User: What stands out at this site on the cupin 2 conserved barrel domain-containing protein from bacteria?

Target sequence: MAKMKYSKYFLHELPEEQRKKGFGRMPSMVAYTDNDIIEGSKYFSVMLMGEEATKGPGHGPHIHQDPELLVALGTDPSNPRDLGADMEMCMGPEMESHIITESTMIWVPAKFVHAPFRILKVRRPFLFIQCQYAPKLTETALKKLVSEELRDKMIFINADGKQKE

Starting nanobody: QVQLVESGGGLVQAGGSLRLSCAASGFTENILMIYWYRQAPGKEREWVAAIAPNGDSTRYADSVKGRFTISRDNAKNTVYLQMNSLKPEDTAVYYCNVVSYFQGFQLEEYWGQGTQVTVSA

Reply: A strand lysine, the target's Lys121, which meets the binder's Tyr35, Tyr37, Asn97 and Glu109. Numbering is sequential along each chain, with no antibody scheme. The structures and outcomes here are computed predictions, plausible but never measured.

User: What does p.Arg59His do in the binder's CDR2?

Reply: It is predicted to weaken binding. Arg59 forms salt bridges with the target's Asp82 and Glu102 and hydrogen-bonds to its Thr101 backbone. Histidine, shorter and mostly neutral, probably cannot replace these links, and the variant has no reliable placement.

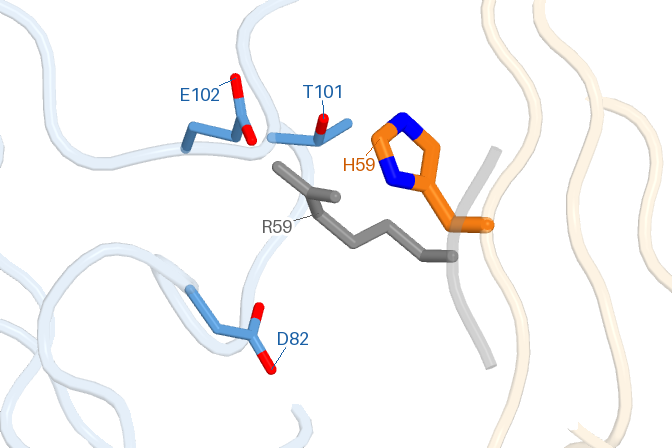
The p.Arg59His edit near target Asp82, Thr101 and Glu102, with the old side chain gray, the new one orange and target residues blue. Only one of the repeated predictions is pictured each time, with dashes for its possible hydrogen bonds; the text counts only contacts that most of the models share.

User: And p.Leu32Val, p.Arg59Asn and p.Gln106Met together?

Reply: The variant ranks lower, and its docking is uncertain. Valine shortens a CDR1 side chain resting on the target's Glu88, asparagine removes Arg59's charge, and methionine gives up a CDR3 hydrogen bond to the target's Lys153. Any of these could contribute.

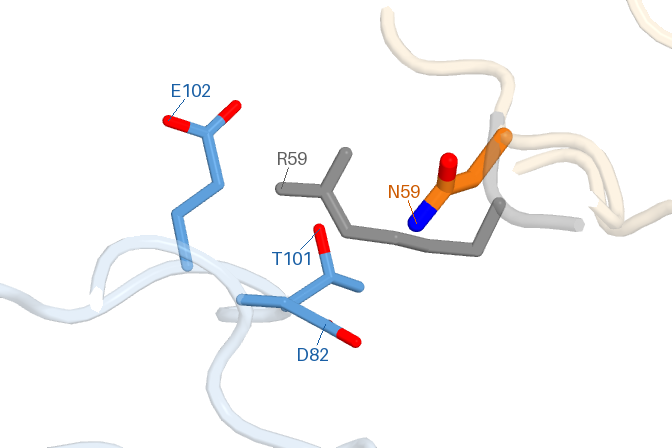
The p.Arg59Asn edit beside target Asp82, Thr101 and Glu102.

User: What about p.Phe105Thr in CDR3?

Reply: The modelled interaction gets weaker, with no dependable arrangement. Phe105 lies against the target's Met95 while its backbone hydrogen-bonds to the target's Arg118. Threonine is probably too short and polar to cover that greasy surface.

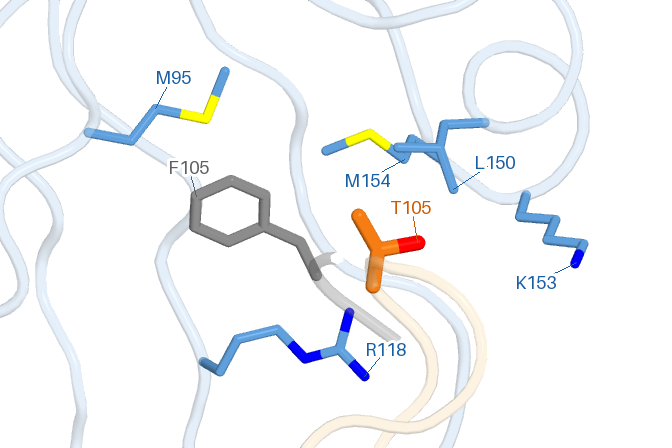
The p.Phe105Thr edit among target Met95, Arg118, Leu150, Lys153 and Met154.

User: How do p.Met33Ile, p.Gln106Leu and p.Leu107Thr fare?

Reply: Predicted binding is weaker. In the starting design, Met33 in CDR1 touches the target's Asp86 and Ile99, Gln106 hydrogen-bonds to its Lys153, and Leu107 leans on its Arg118. All these side chains change at once and the complex is unresolved, so no single cause emerges.

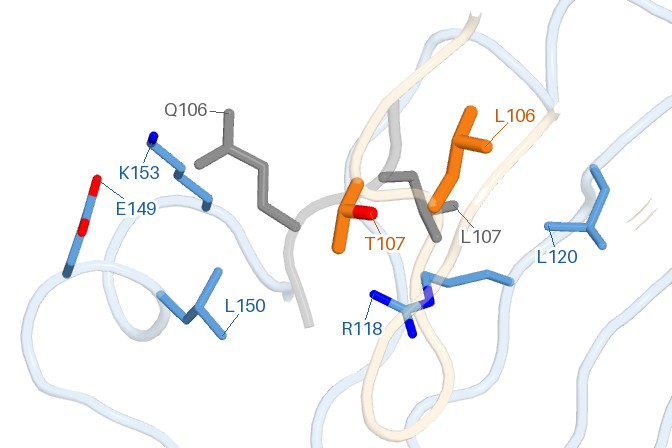
The p.Gln106Leu and p.Leu107Thr edits, overlaid on the earlier pose, near target Arg118 and Lys153.

User: And p.Met33Val alone?

Reply: It ranks far lower, with no trustworthy binding position. Valine has less reach than methionine, so in this background it may leave a gap over the target's Asp86 and Ile99.

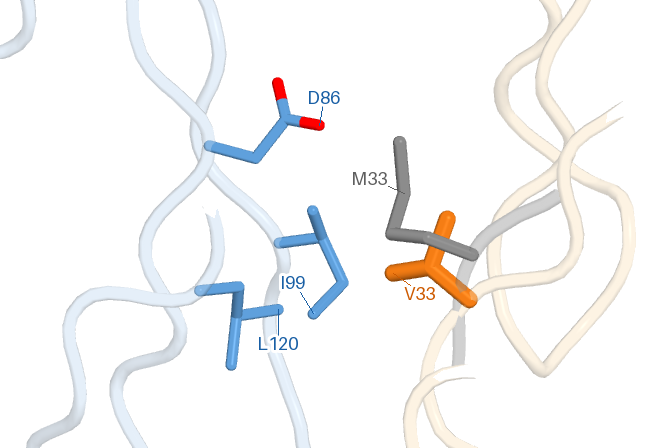
The p.Met33Val edit near target Asp86, Ile99 and Leu120.

User: What happens with p.Asn54Lys and p.Phe105Met?

Reply: Predicted binding is much stronger, and this variant becomes the current lead. Met105 keeps phenylalanine's contacts with the target's Met95 and Arg118 and also reaches its Pro116. A flexible nonpolar chain may fit here better than a rigid ring. Position 54 in CDR2 makes no lasting contact before or after, though the edits' effects cannot be separated.

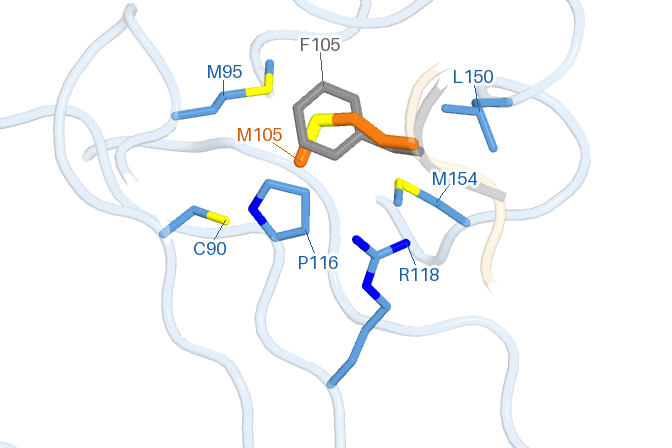
The p.Phe105Met edit among target Met95, Pro116 and Arg118.

User: What does p.Ala52Thr do in CDR2?

Reply: It is predicted to strengthen binding and is carried forward. Ala52 only grazes the target's Ile99, threonine finds no consistent partner, and the binder's Arg59 stops packing against the target's Glu102. The contacts do not explain the gain.

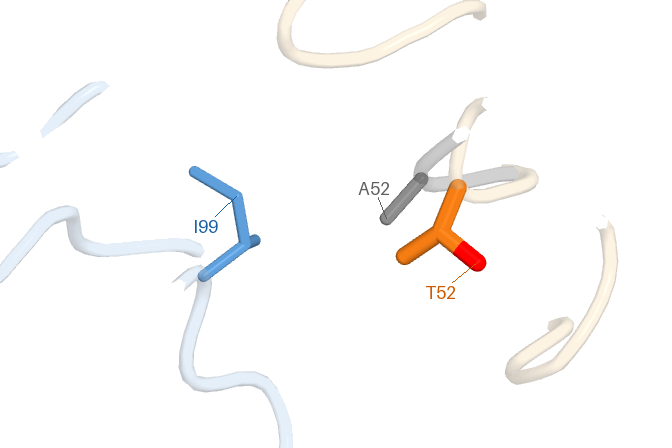
The p.Ala52Thr edit beside target Ile99.

User: How about p.Arg59Leu, p.Tyr101Phe and p.Gly104Glu?

Reply: The modelled interaction gets much weaker, and no clear complex emerges. Leucine cannot keep Arg59's salt bridge to the target's Asp82. In CDR3, phenylalanine lacks the hydroxyl that suits hydrogen bonding to the target's Glu88, and glutamate adds bulk and charge where glycine brushes its Leu150. Each is a plausible cost.

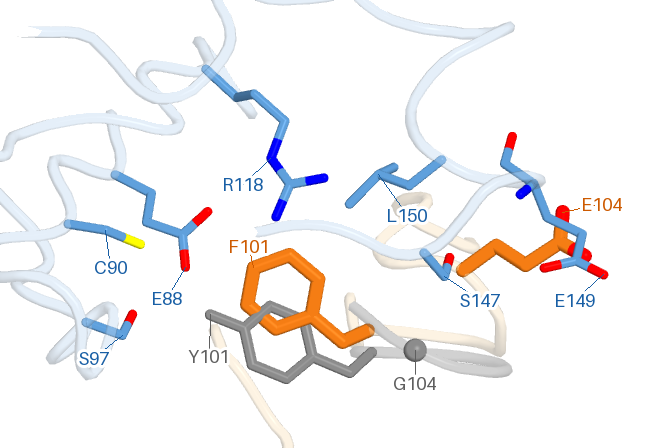
The p.Tyr101Phe and p.Gly104Glu edits, overlaid on the earlier pose, near target Glu88 and Leu150.

User: And p.Asn97Trp, p.Gln106Met and p.Glu109Gln, all in CDR3?

Reply: This variant ranks far lower and cannot be placed reliably. Asn97 hydrogen-bonds to the target's Lys121 and Glu109 forms a salt bridge with it, so a bulky ring and a lost charge may disrupt that polar cluster. Methionine also forfeits Gln106's hydrogen bond to the target's Lys153.

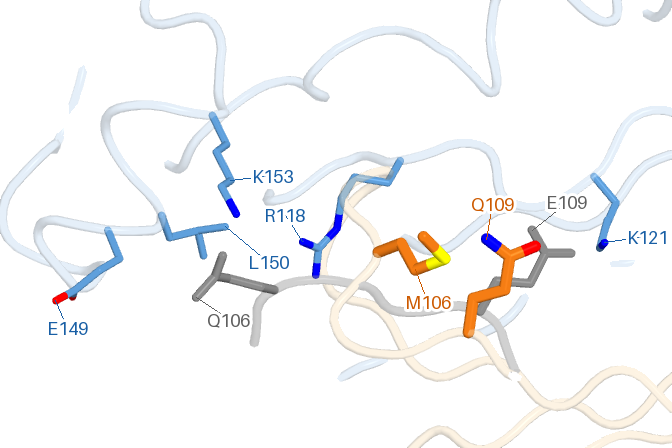
The p.Gln106Met and p.Glu109Gln edits, overlaid on the earlier pose, near target Lys153 and Lys121.

User: What comes of p.Met33Val, p.Gly55Asp and p.Gln106Asp?

Reply: Predicted binding is stronger, making this the current lead. Asp106 replaces a hydrogen bond to the target's Lys153 with a salt bridge and still touches its Leu150. Val33 keeps the target's Ile99 but loses its Asp86, while Asp55 in CDR2 has no steady partner.

The rest of CDR2 adjusts. Arg59 switches from the target's Asp82 to Asp86, Thr52 meets its Ile99, and Lys54 hydrogen-bonds to its Ser97 backbone. The binder's Ser57 and Leu32 let go of the target's Thr101 and Ile99, respectively. Val33 ranks far lower when introduced alone into the starting design, so its effect apparently depends on context.

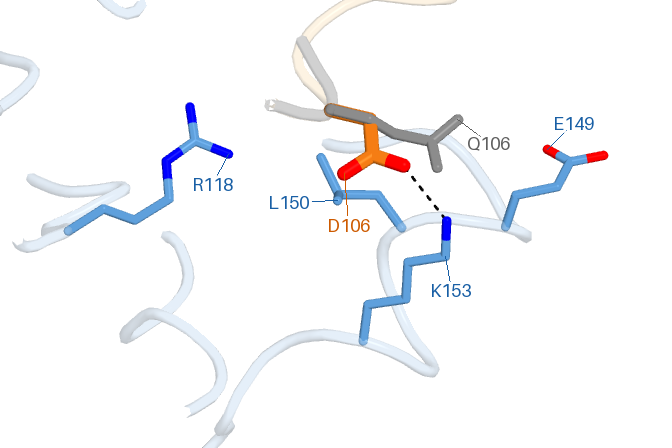
The p.Gln106Asp edit near target Arg118, Leu150 and Lys153.

User: What does p.Tyr101Arg do?

Reply: Predicted binding is about the same, so the current lead stays. Tyrosine's hydrogen bond and packing with the target's Glu88 become a salt bridge, but the new positive charge sits near the target's Arg118. Attraction and repulsion may cancel.

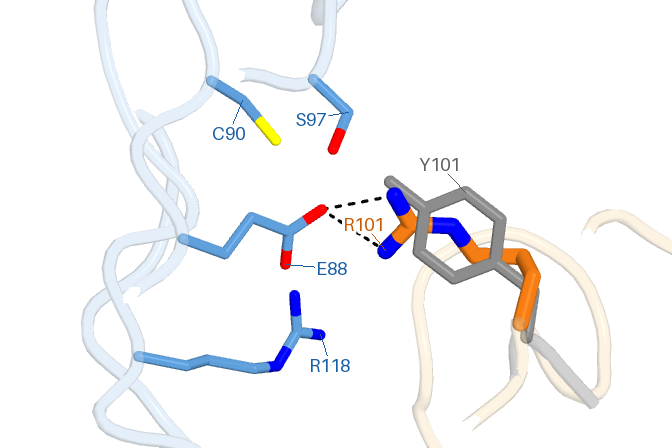
The p.Tyr101Arg edit near target Glu88 and Arg118.

User: And p.Arg59Tyr?

Reply: It is predicted to weaken binding sharply, leaving the docking undetermined. Arg59 now pairs with the target's Asp86 and rests on its Thr101. Tyrosine removes a like charge near the target's Arg123, but the salt bridge it cannot make probably matters more.

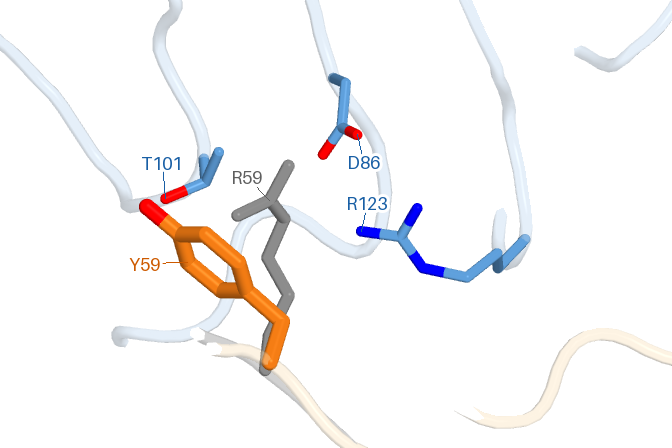
The p.Arg59Tyr edit, overlaid on the earlier pose, near target Asp86, Thr101 and Arg123.

User: How do p.Met105Phe, p.Leu107Thr and p.Glu108Lys compare with the current lead?

Reply: They rank far lower. Phe105 keeps methionine's contacts and adds the target's Val146 and Leu150, Thr107 still meets its Arg118, and position 108 in CDR3 remains unengaged. The binder's Leu32 gains the target's Leu120, but Val33 loses Ile99 and Asp106 loses Leu150. The ring may displace its neighbours, or threonine may cover Arg118 less well.

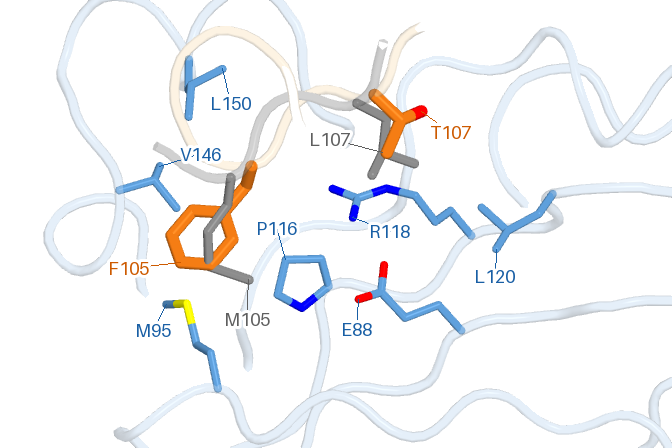
The p.Met105Phe and p.Leu107Thr edits near target Met95, Arg118, Val146 and Leu150.

User: What about p.Met105Trp, p.Asp106Leu and p.Leu107Thr?

Reply: Predicted binding is much weaker. Trp105 spreads onto the target's Cys90, Leu150 and Met154 but leaves its Met95. Leu106 merely rests against the target's Lys153, without aspartate's salt bridge, and Thr107 stays on Arg118. Broader packing may not make up for the lost charge pair.

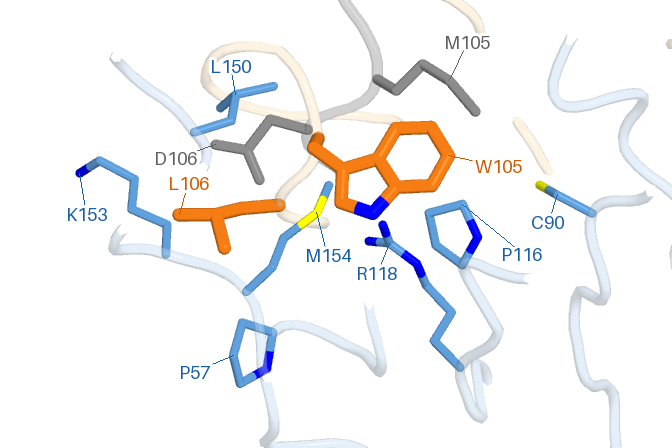
The p.Met105Trp and p.Asp106Leu edits among target Cys90, Leu150, Lys153 and Met154.

User: And p.Asn30Ser with p.Tyr101Arg?

Reply: The ranking is essentially unchanged, and neither edit is kept. Position 30 in CDR1 has no regular target contact with either side chain. Arg101 again pairs with the target's Glu88 while approaching its like-charged Arg118.

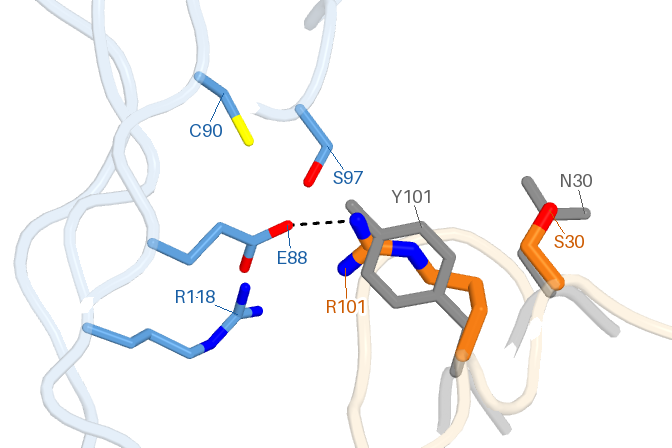
The p.Tyr101Arg and p.Asn30Ser edits, with target Glu88 and Arg118.

User: What do p.Tyr35Trp and p.Asp106Glu do?

Reply: The modelled interaction gets much weaker. Trp35 in CDR1 keeps tyrosine's hydrogen bond to the target's Asp86 and its packing on Lys121, and adds Leu120. Glu106 retains the target's Leu150 and Lys153. The contacts do not account for the drop, though both larger side chains could strain the fit.

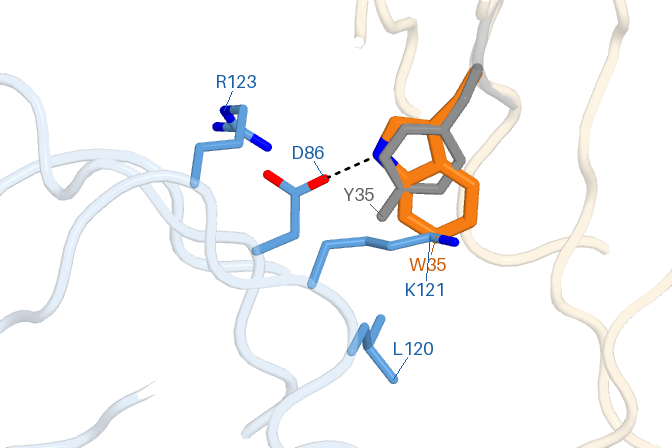
The p.Tyr35Trp edit near target Asp86, Leu120 and Lys121.

User: How about p.Tyr101Arg, p.Leu107Ile and p.Glu108Lys?

Reply: Together they are predicted to strengthen binding, and the variant becomes the current lead. Arg101 pairs with the target's Glu88, still near its Arg118. Ile107 takes over leucine's packing on Arg118, and Lys108 makes no stable contact. The binder's Asp106 gains a salt bridge to Arg118, which may offset the repulsion. Since Arg101 alone changes little, the gain probably involves the accompanying edits.

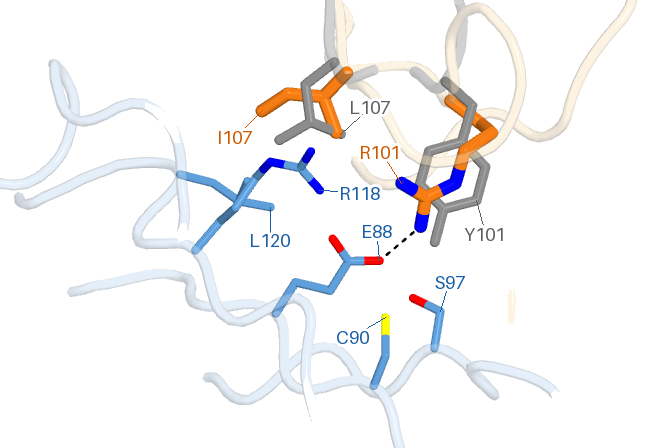
The p.Tyr101Arg and p.Leu107Ile edits near target Glu88, Arg118 and Leu120.

User: And p.Tyr35Arg?

Reply: It ranks far lower, with no credible docking. Tyr35 hydrogen-bonds to the target's Asp86 and lies against its Lys121. Arginine could in principle pair with the aspartate, but it would probably bring a positive charge beside the lysine while giving up the ring's fit.

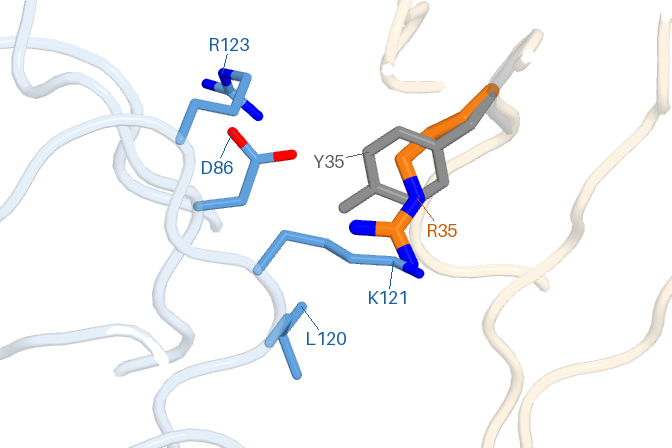
The p.Tyr35Arg edit, overlaid on the earlier pose, near target Asp86, Lys121 and Arg123.

User: Which design is best overall?

Reply: The current lead, which ranks far higher than the start and has a confidently modelled interface. It carries p.Met33Val, p.Ala52Thr, p.Asn54Lys, p.Gly55Asp, p.Tyr101Arg, p.Phe105Met, p.Gln106Asp, p.Leu107Ile and p.Glu108Lys.

Final sequence: QVQLVESGGGLVQAGGSLRLSCAASGFTENILVIYWYRQAPGKEREWVAAITPKDDSTRYADSVKGRFTISRDNAKNTVYLQMNSLKPEDTAVYYCNVVSRFQGMDIKEYWGQGTQVTVSA

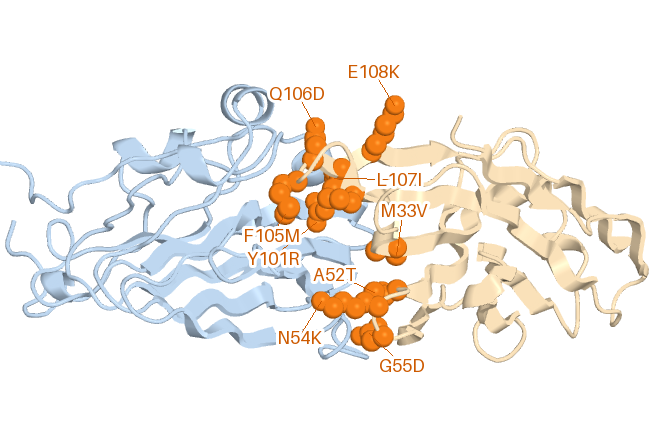
The whole final complex, with the target pale blue, the binder pale orange and side chains that differ from the start as orange spheres.

User: What does this target want from a binder?

Reply: The predictions favor matched charges around closely fitted nonpolar side chains. The target's Lys121 suits the binder's polar cluster of Tyr35, Tyr37, Asn97 and Glu109. Its Asp86 is served by Tyr35 and Arg59, and its Glu88 accepts tyrosine or arginine at binder position 101. A short acidic residue at 106 can pair with both the target's Lys153 and Arg118.

For packing, the predictions favor flexible methionine at 105 against the target's Met95 and Pro116, and leucine or isoleucine at 107 along its Arg118. Val33 and Thr52 cover the target's Ile99, though valine appears to need the right surroundings.

They argue against replacing Arg59 or Tyr35, and against threonine at 105. Variants with threonine at 107, a nonpolar residue at 106 or a ring in place of Met105 also rank lower, although those edits always come with others. Extra contacts from a larger side chain do not by themselves mean stronger predicted binding.